Engineering a nanobody against the FKBP-type domain of trigger factor

A loop tyrosine, able both to pack against side chains and to hydrogen-bond with a backbone, distinguished this site on the FKBP-type PPIase domain of Prochlorococcus marinus trigger factor.

Target sequence: GDVAVVSFEGKFTDNNSPIEGGNSDSMDIELEKGQMIPGFVEGIIGMNINDEKTVECTFPKDYPQEDARNRKAKFDIKVKDLKTRELP

Starting nanobody: QLQLVESGGGLVQAGGSMRLSCAASGTRSLFNVGWHRQAPGKQRELVARIVGDVTYYDDSVKGRFTISRDNTKNTVYLQMNSLKVEDTAVYYCAAGVQIGVIDYDRYDYWGQGTQVTVSS

Co-folded model of the target and the binder:
Amino acid sequence: GDVAVVSFEGKFTDNNSPIEGGNSDSMDIELEKGQMIPGFVEGIIGMNINDEKTVECTFPKDYPQEDARNRKAKFDIKVKDLKTRELP
Amino acid sequence: QLQLVESGGGLVQAGGSMRLSCAASGTRSLFNVGWHRQAPGKQRELVARIVGDVTYYDDSVKGRFTISRDNTKNTVYLQMNSLKVEDTAVYYCAAGVQIGVIDYDRYDYWGQGTQVTVSS
Repeated sequence: GDVAVVSFEGKFTDNNSPIEGGNSDSMDIELEKGQMIPGFVEGIIGMNINDEKTVECTFPKDYPQEDARNRKAKFDIKVKDLKTRELP
Repeated sequence: QLQLVESGGGLVQAGGSMRLSCAASGTRSLFNVGWHRQAPGKQRELVARIVGDVTYYDDSVKGRFTISRDNTKNTVYLQMNSLKVEDTAVYYCAAGVQIGVIDYDRYDYWGQGTQVTVSS
């Protein structure tokens, strides 16, 4: 499946505070798998290399990190690379 | 860059107790930490996991093992009580650091392992 290599920075929208642990300088995301909270992967579909986009998500009510539950977040995402992952 | 170092393994008699530590280098907090074990001739298996504020235990260790974390030391512990010969294995910690991930079998970092040997 296709893989996007992204950087991103996340903030909670209610108080515009940075989400601790909600940023990455580089992360491989398999676009056909539900690896991230709803909305994140869906928001980067169709982006090209070097595109930047702000994607809004809501953390699920049962998210394991208690202080994130039900909170809205915005992620500033940049696509660094696009590649096709071949399974070994 | 994050490195995970397990410690605390060794030889213990059946019925005894042992505490394993998984210390993370660097400043990045651990979100998802899983202790896994691999016995000779067997596949590696998840034993205990802590994700955010939620814990999981395999049925074979439930009631005997406890996973906990100390964020001030960036360290996760596995307390193993009432040890049995079948608990003999190399124990590995594995971690994911990214908030927003919901695939908790995704581990970005693995330790080198620590041997636990339970003698009768």

That tyrosine, target Tyr63, met the binder's CDR1 and CDR3 loops, while CDR2 lay against neighbouring Pro64. Numbering is sequential along each chain and follows no antibody scheme. All structures and changes in binding were computed predictions, and none was checked by experiment.

1. The first variant combined D53Y, I102L and Y104M. Binder Asp53 had hydrogen-bonded to the target backbone at Pro64 and Glu66, Ile102 had rested against target residues Gly34 to Ile37 and Tyr63, and Tyr104 had covered Pro64. Predicted affinity fell sharply. No reliable binding geometry emerged, leaving the responsible mutation unidentified.

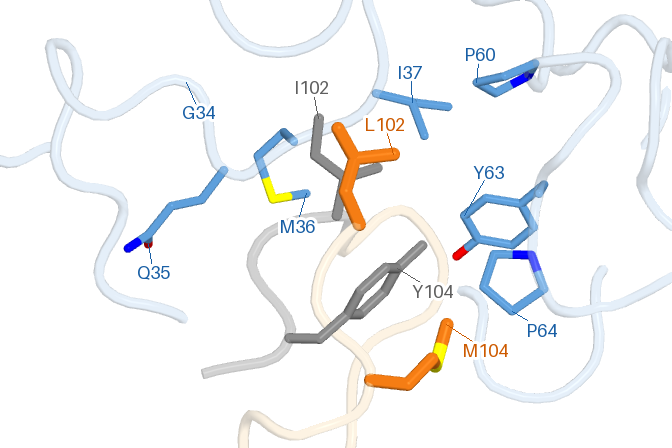
I102L and Y104M near target Gln35, Tyr63 and Pro64, with old side chains gray, new ones orange and target residues blue. Here and below, any dashes link polar atoms that lie close in one sampled model; a bond that most other predictions lack is treated as absent in the text.

2. Q98L and I102W both altered CDR3. Binder Gln98 had touched target Phe8 and Met27 and hydrogen-bonded to the backbone of Gly21 and Asn23, while Ile102 had lain beside Tyr63. The pair underperformed badly in silico and could not be placed with confidence. Leucine cannot form glutamine's side-chain hydrogen bonds, and tryptophan is much bulkier than isoleucine; either may have mattered.

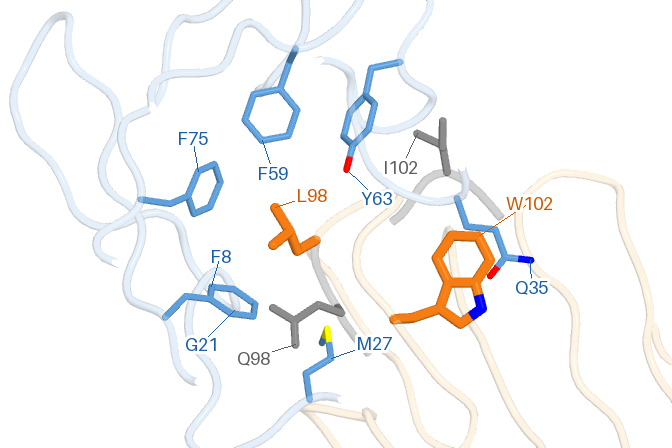
Q98L and I102W among target Phe8, Met27, Gln35 and Tyr63.

3. I102L alone moved a methyl branch in the side chain contacting target Met36, Ile37 and Tyr63. It was predicted to be strongly deleterious. With no dependable model of the complex, contacts could not explain this, but the starting interface appeared sensitive to small changes in shape.

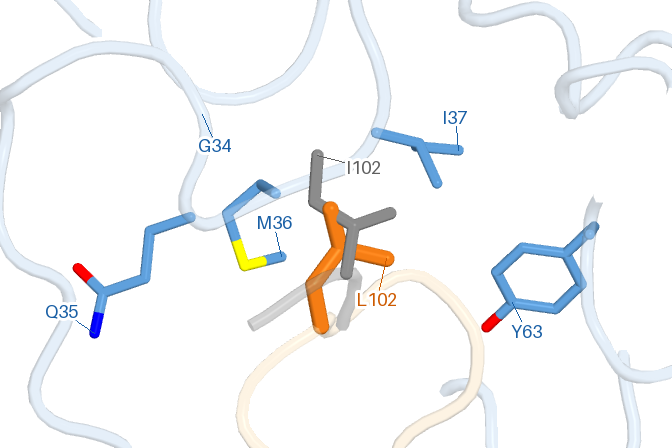
I102L beside target Gln35, Met36, Ile37 and Tyr63.

4. V54M, I99S and Y104M came next. Binder Val54 and Tyr104 had both leaned on target Pro64, and Ile99 on Ile19, Gly21 and Phe59. The variant fell far below the starting design in predicted affinity, and its placement was uncertain. Serine may have sacrificed hydrophobic packing, although its effect was not isolated.

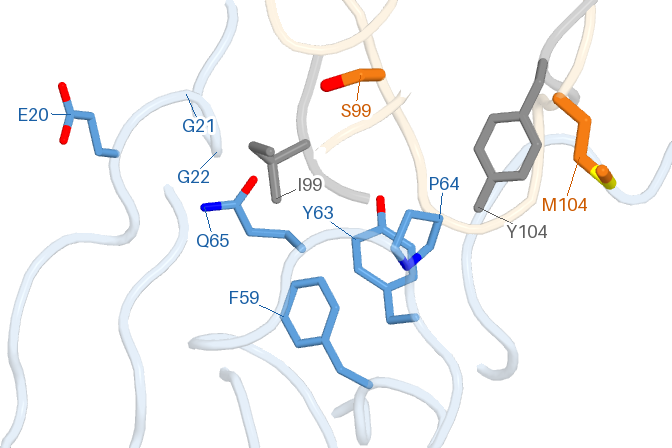
I99S and Y104M, overlaid on the earlier pose, near target Gly21, Phe59 and Pro64.

5. F31Y, G100N and Y104V were made together. Binder Phe31 had touched target Tyr63, the Gly100 backbone had hydrogen-bonded with Ile37 and Tyr63, and Tyr104 had contacted Pro64. This set was predicted to be highly deleterious and gave no convincing complex. A polar amide beside hydrophobic Ile37 was one possible cause.

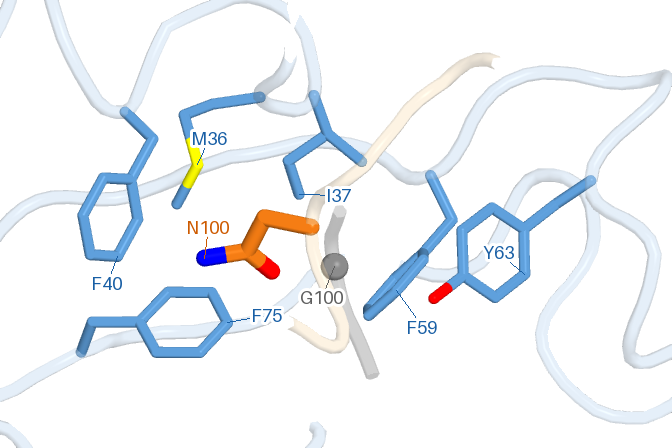
G100N among target Met36, Ile37, Phe40 and Phe75.

6. D53Y, Q98L and I102Y replaced residues that had hydrogen-bonded to the target backbone, including at Glu66, Asn23 and Gln35, respectively. Predicted affinity dropped steeply, and the binding mode was unresolved. All three positions had been changed in earlier unfavorable variants, so none could be singled out.

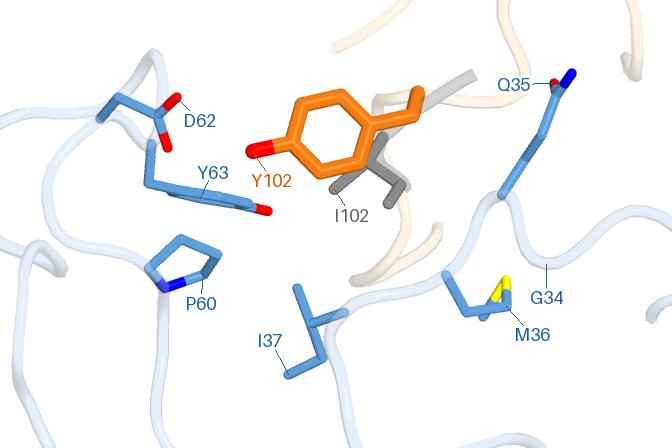
I102Y near target Gln35, Met36, Ile37 and Tyr63.

7. S29R was paired with I102F. Binder Ser29 had only grazed target Glu20, whereas Ile102 had nestled against Met36, Ile37 and Tyr63. In silico, the variant greatly underperformed the starting design, with no trustworthy pose. Every aromatic replacement at position 102 had now accompanied a large loss, suggesting limited room, though none was made alone.

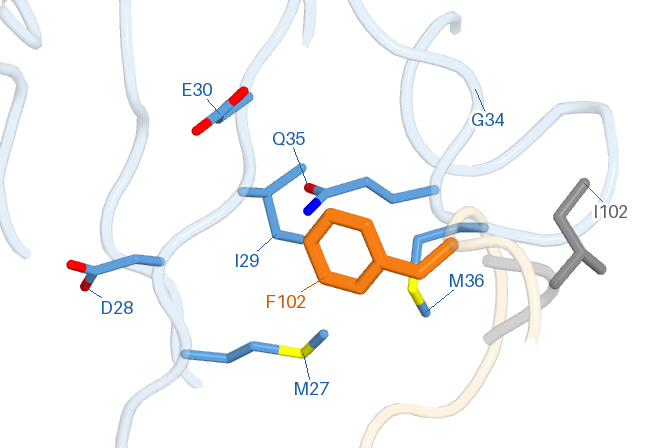
I102F, overlaid on the earlier pose, near target Met27, Gln35 and Met36.

8. G100R put a long, charged side chain where glycine had engaged target Ile37 and Tyr63 through backbone alone. A large fall in predicted affinity followed. The nanobody had no well-defined placement, plausibly because arginine was too large or too polar for its surroundings.

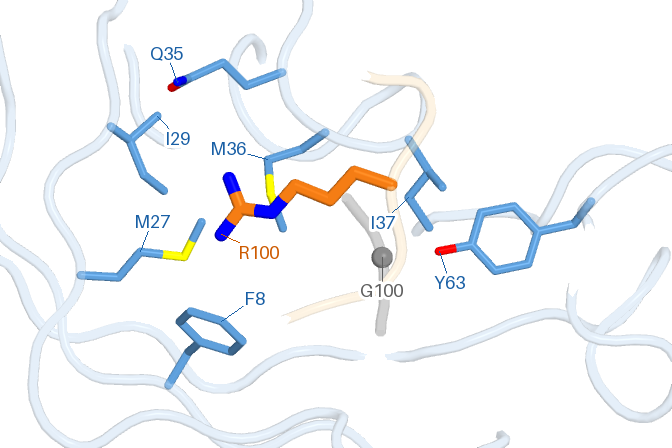
G100R, overlaid on the earlier pose, near target Phe8, Met27, Met36 and Ile37.

9. G100V gave the same glycine, beside target Ile37 and Tyr63, a small branched side chain. Predicted affinity rose, and this became the best design so far. Val100 kept the backbone hydrogen bond with Ile37 and packed among target Phe8, Met36, Ile37, Phe40 and Phe75, probably filling a hydrophobic pocket that glycine had left empty. Hydrogen bonding to target Tyr63 shifted from binder positions 100 and 101 to the Ile99 backbone, and binder Ser29 gained a hydrogen bond to Glu20.

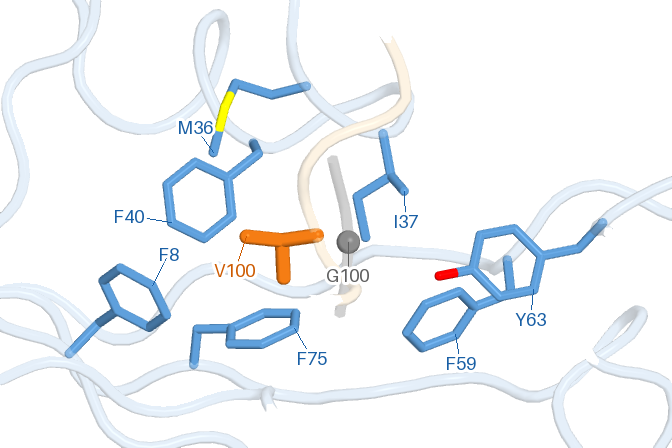
G100V among target Phe8, Met36, Ile37, Phe40 and Phe75.

10. With Val100 carried forward, V54F and V101G replaced valines that had touched target Pro64 and Met36, respectively. The combination was predicted to be severely deleterious, and no credible complex was obtained. Glycine may have removed packing and loosened CDR3, or phenylalanine may have crowded the proline.

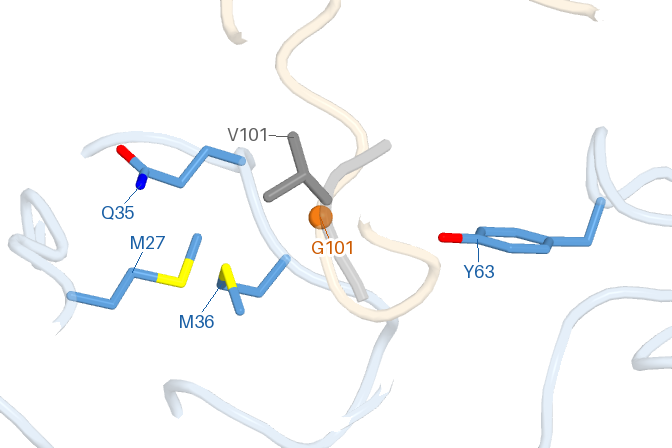
V101G near target Met27, Gln35, Met36 and Tyr63.

11. V54R changed only the binder valine lying against target Pro64. The mutation was predicted to be neutral and was not kept. Arg54 preserved that packing and hydrogen-bonded to the backbone of target Asp62, but approached the like charge of target Arg69, while binder Arg28 lost its hydrogen bond to Asn23. These effects may have cancelled.

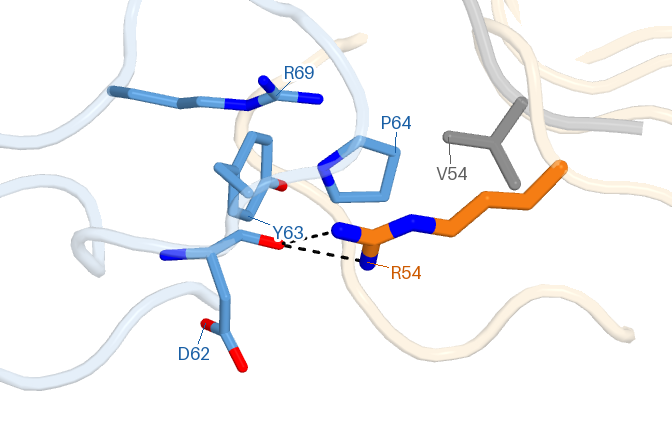
V54R beside target Asp62, Pro64 and Arg69.

12. Y104R replaced the aromatic ring resting on target Pro64. Predicted affinity stayed about level, so Tyr104 was retained. Arg104 merely brushed Tyr63 and Pro64, and binder Phe31 lost contact with Tyr63, but Ile102 gained packing against Gln35 and Tyr63. The ring therefore seemed dispensable in this background.

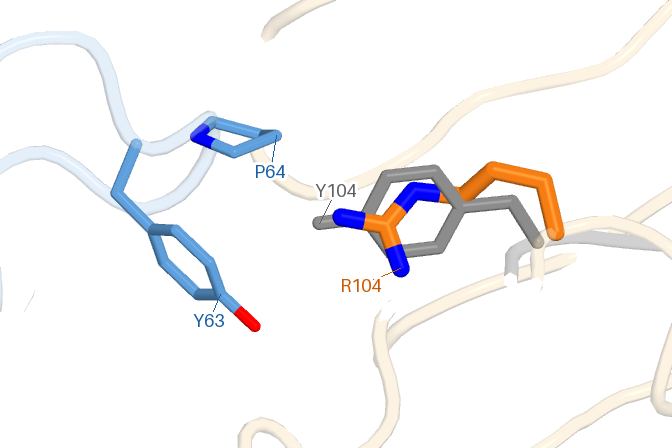
Y104R beside target Tyr63 and Pro64.

13. V100E placed a carboxylate where valine had met target Phe8, Met36, Ile37, Phe40 and Phe75. It underperformed the best design so far by a wide margin in silico. No reliable pose remained, consistent with the cost of burying a charge among hydrophobic side chains.

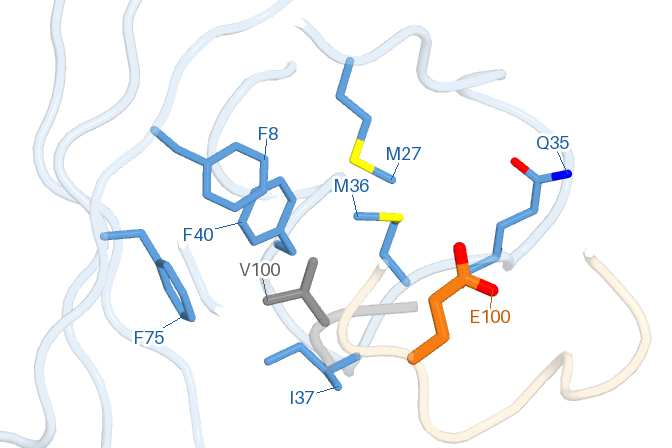
V100E, overlaid on the earlier pose, among target Phe8, Ile37, Phe40 and Phe75.

14. V100L enlarged the side chain occupying that same pocket. Predicted affinity was essentially unchanged, and valine stayed. Leu100 reproduced valine's contacts and also reached target Gly22, suggesting that the pocket accepted an extra carbon without rewarding it.

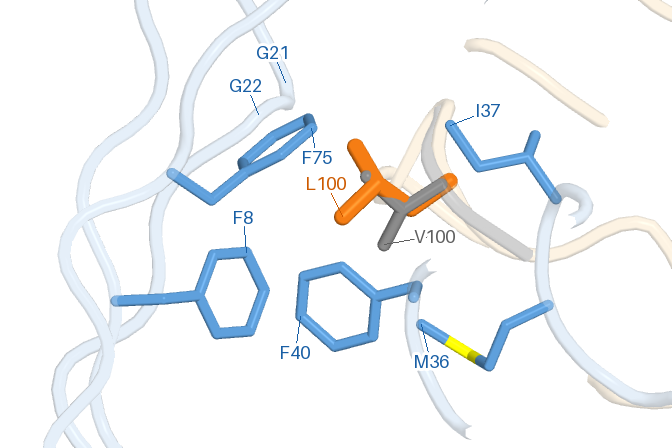
V100L among target Phe8, Gly22, Ile37, Phe40 and Phe75.

15. S29R and V54R were combined. Binder Ser29 had hydrogen-bonded to target Glu20, and Val54 had touched Pro64. The pair outperformed the best design so far in silico, and both mutations were carried forward. Arg29 lay against Glu20 and formed a salt bridge with it, Arg54 repeated its contacts from variant 11, and binder Phe31 gained contact with target Gln65. Because V54R alone had been neutral, the salt bridge was the likelier source of the gain.

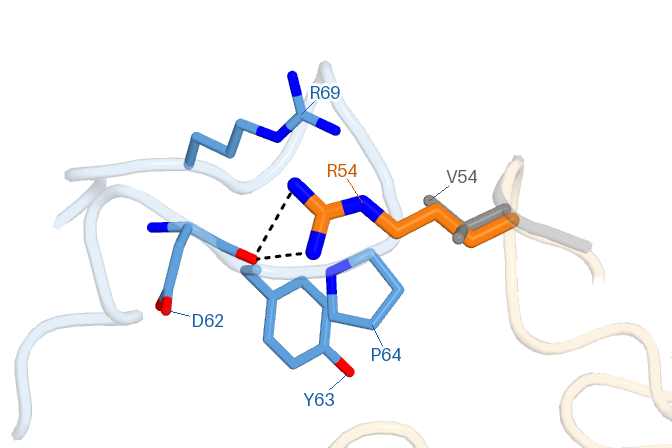
V54R near target Asp62, Tyr63, Pro64 and Arg69.

16. R54S, G96S and I102L followed. Binder Arg54 had contacted target Asp62 and Pro64 close to Arg69, Gly96 had lacked any consistent target partner, and Ile102 had touched Met36 and Ile37. Together they were predicted to be beneficial, and all three were kept. Ser54 retained the Pro64 contact without the charge repulsion, while Ser96 still made no lasting contact. Leu102 preserved the backbone hydrogen bond with target Gln35 and packed against Gln35, Met36, Ile37 and Tyr63. No single mutation could be credited, but the contrast with variant 3 suggested that tolerance of leucine depended on other residues, perhaps on Val100 anchoring the loop.

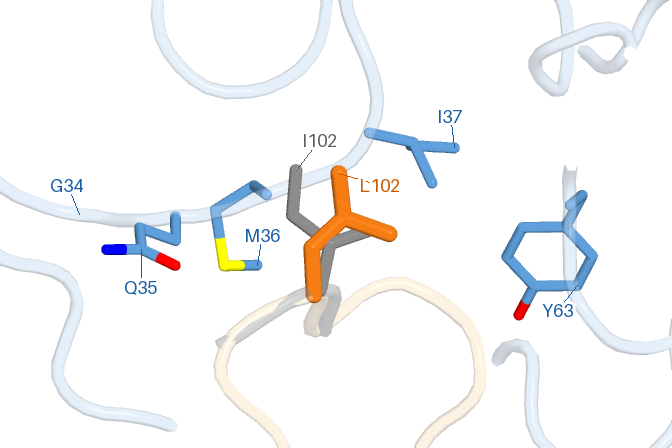
I102L against target Gln35, Met36, Ile37 and Tyr63.

17. R28I, S54R and Y104V spanned the three CDRs. Binder Arg28 had hydrogen-bonded to the backbone of target Asn23, and Ser54 and Tyr104 had rested on Pro64. Predicted affinity fell steeply, and the variant was discarded. Arg54 recovered its earlier contacts, but neither Ile28 nor Val104 engaged the target consistently. Similar losses had been tolerated separately in variants 11 and 12, so their combination may have been the problem.

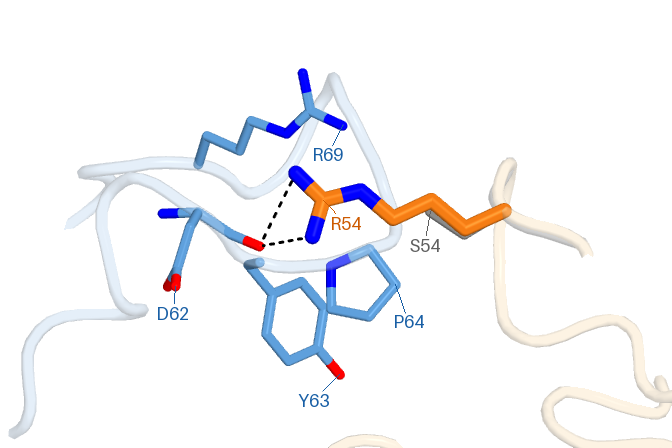
S54R beside target Asp62, Pro64 and Arg69.

The best design overall was variant 16, which carried S29R, V54S, G96S, G100V and I102L. It far outperformed the starting nanobody in silico, and its interface was modelled with confidence.

Final nanobody: QLQLVESGGGLVQAGGSMRLSCAASGTRRLFNVGWHRQAPGKQRELVARIVGDSTYYDDSVKGRFTISRDNTKNTVYLQMNSLKVEDTAVYYCAASVQIVVLDYDRYDYWGQGTQVTVSS

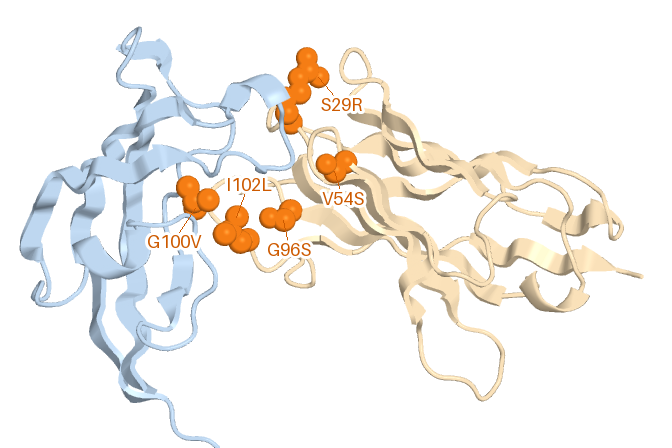
The final complex, with the target pale blue, the binder pale orange and side chains that differ from the start as orange spheres.

The predictions favored a binder whose CDR3 backbone hydrogen-bonded with target Gly21, Gln35, Ile37 and Tyr63 while presenting aliphatic side chains at positions 99 to 102. The clearest preference was for valine or leucine at position 100, in the pocket lined by target Phe8, Phe40 and Phe75. Ile99 and Val101 packed on either side, and position 102 took isoleucine or, in the final background, leucine. At the rim, the favored design paired Arg29 with target Glu20 and kept the hydrogen bonds from Arg28, Asp53 and Gln98 to the target backbone. Positions 54 and 104, beside target Pro64, allowed some variation.

The predictions argued most directly against charge at binder position 100. On the weaker evidence of combined mutations, they also discouraged asparagine there, aromatic residues at 102, shortening Ile99 or Val101, and giving up the Arg28 and Tyr104 contacts together.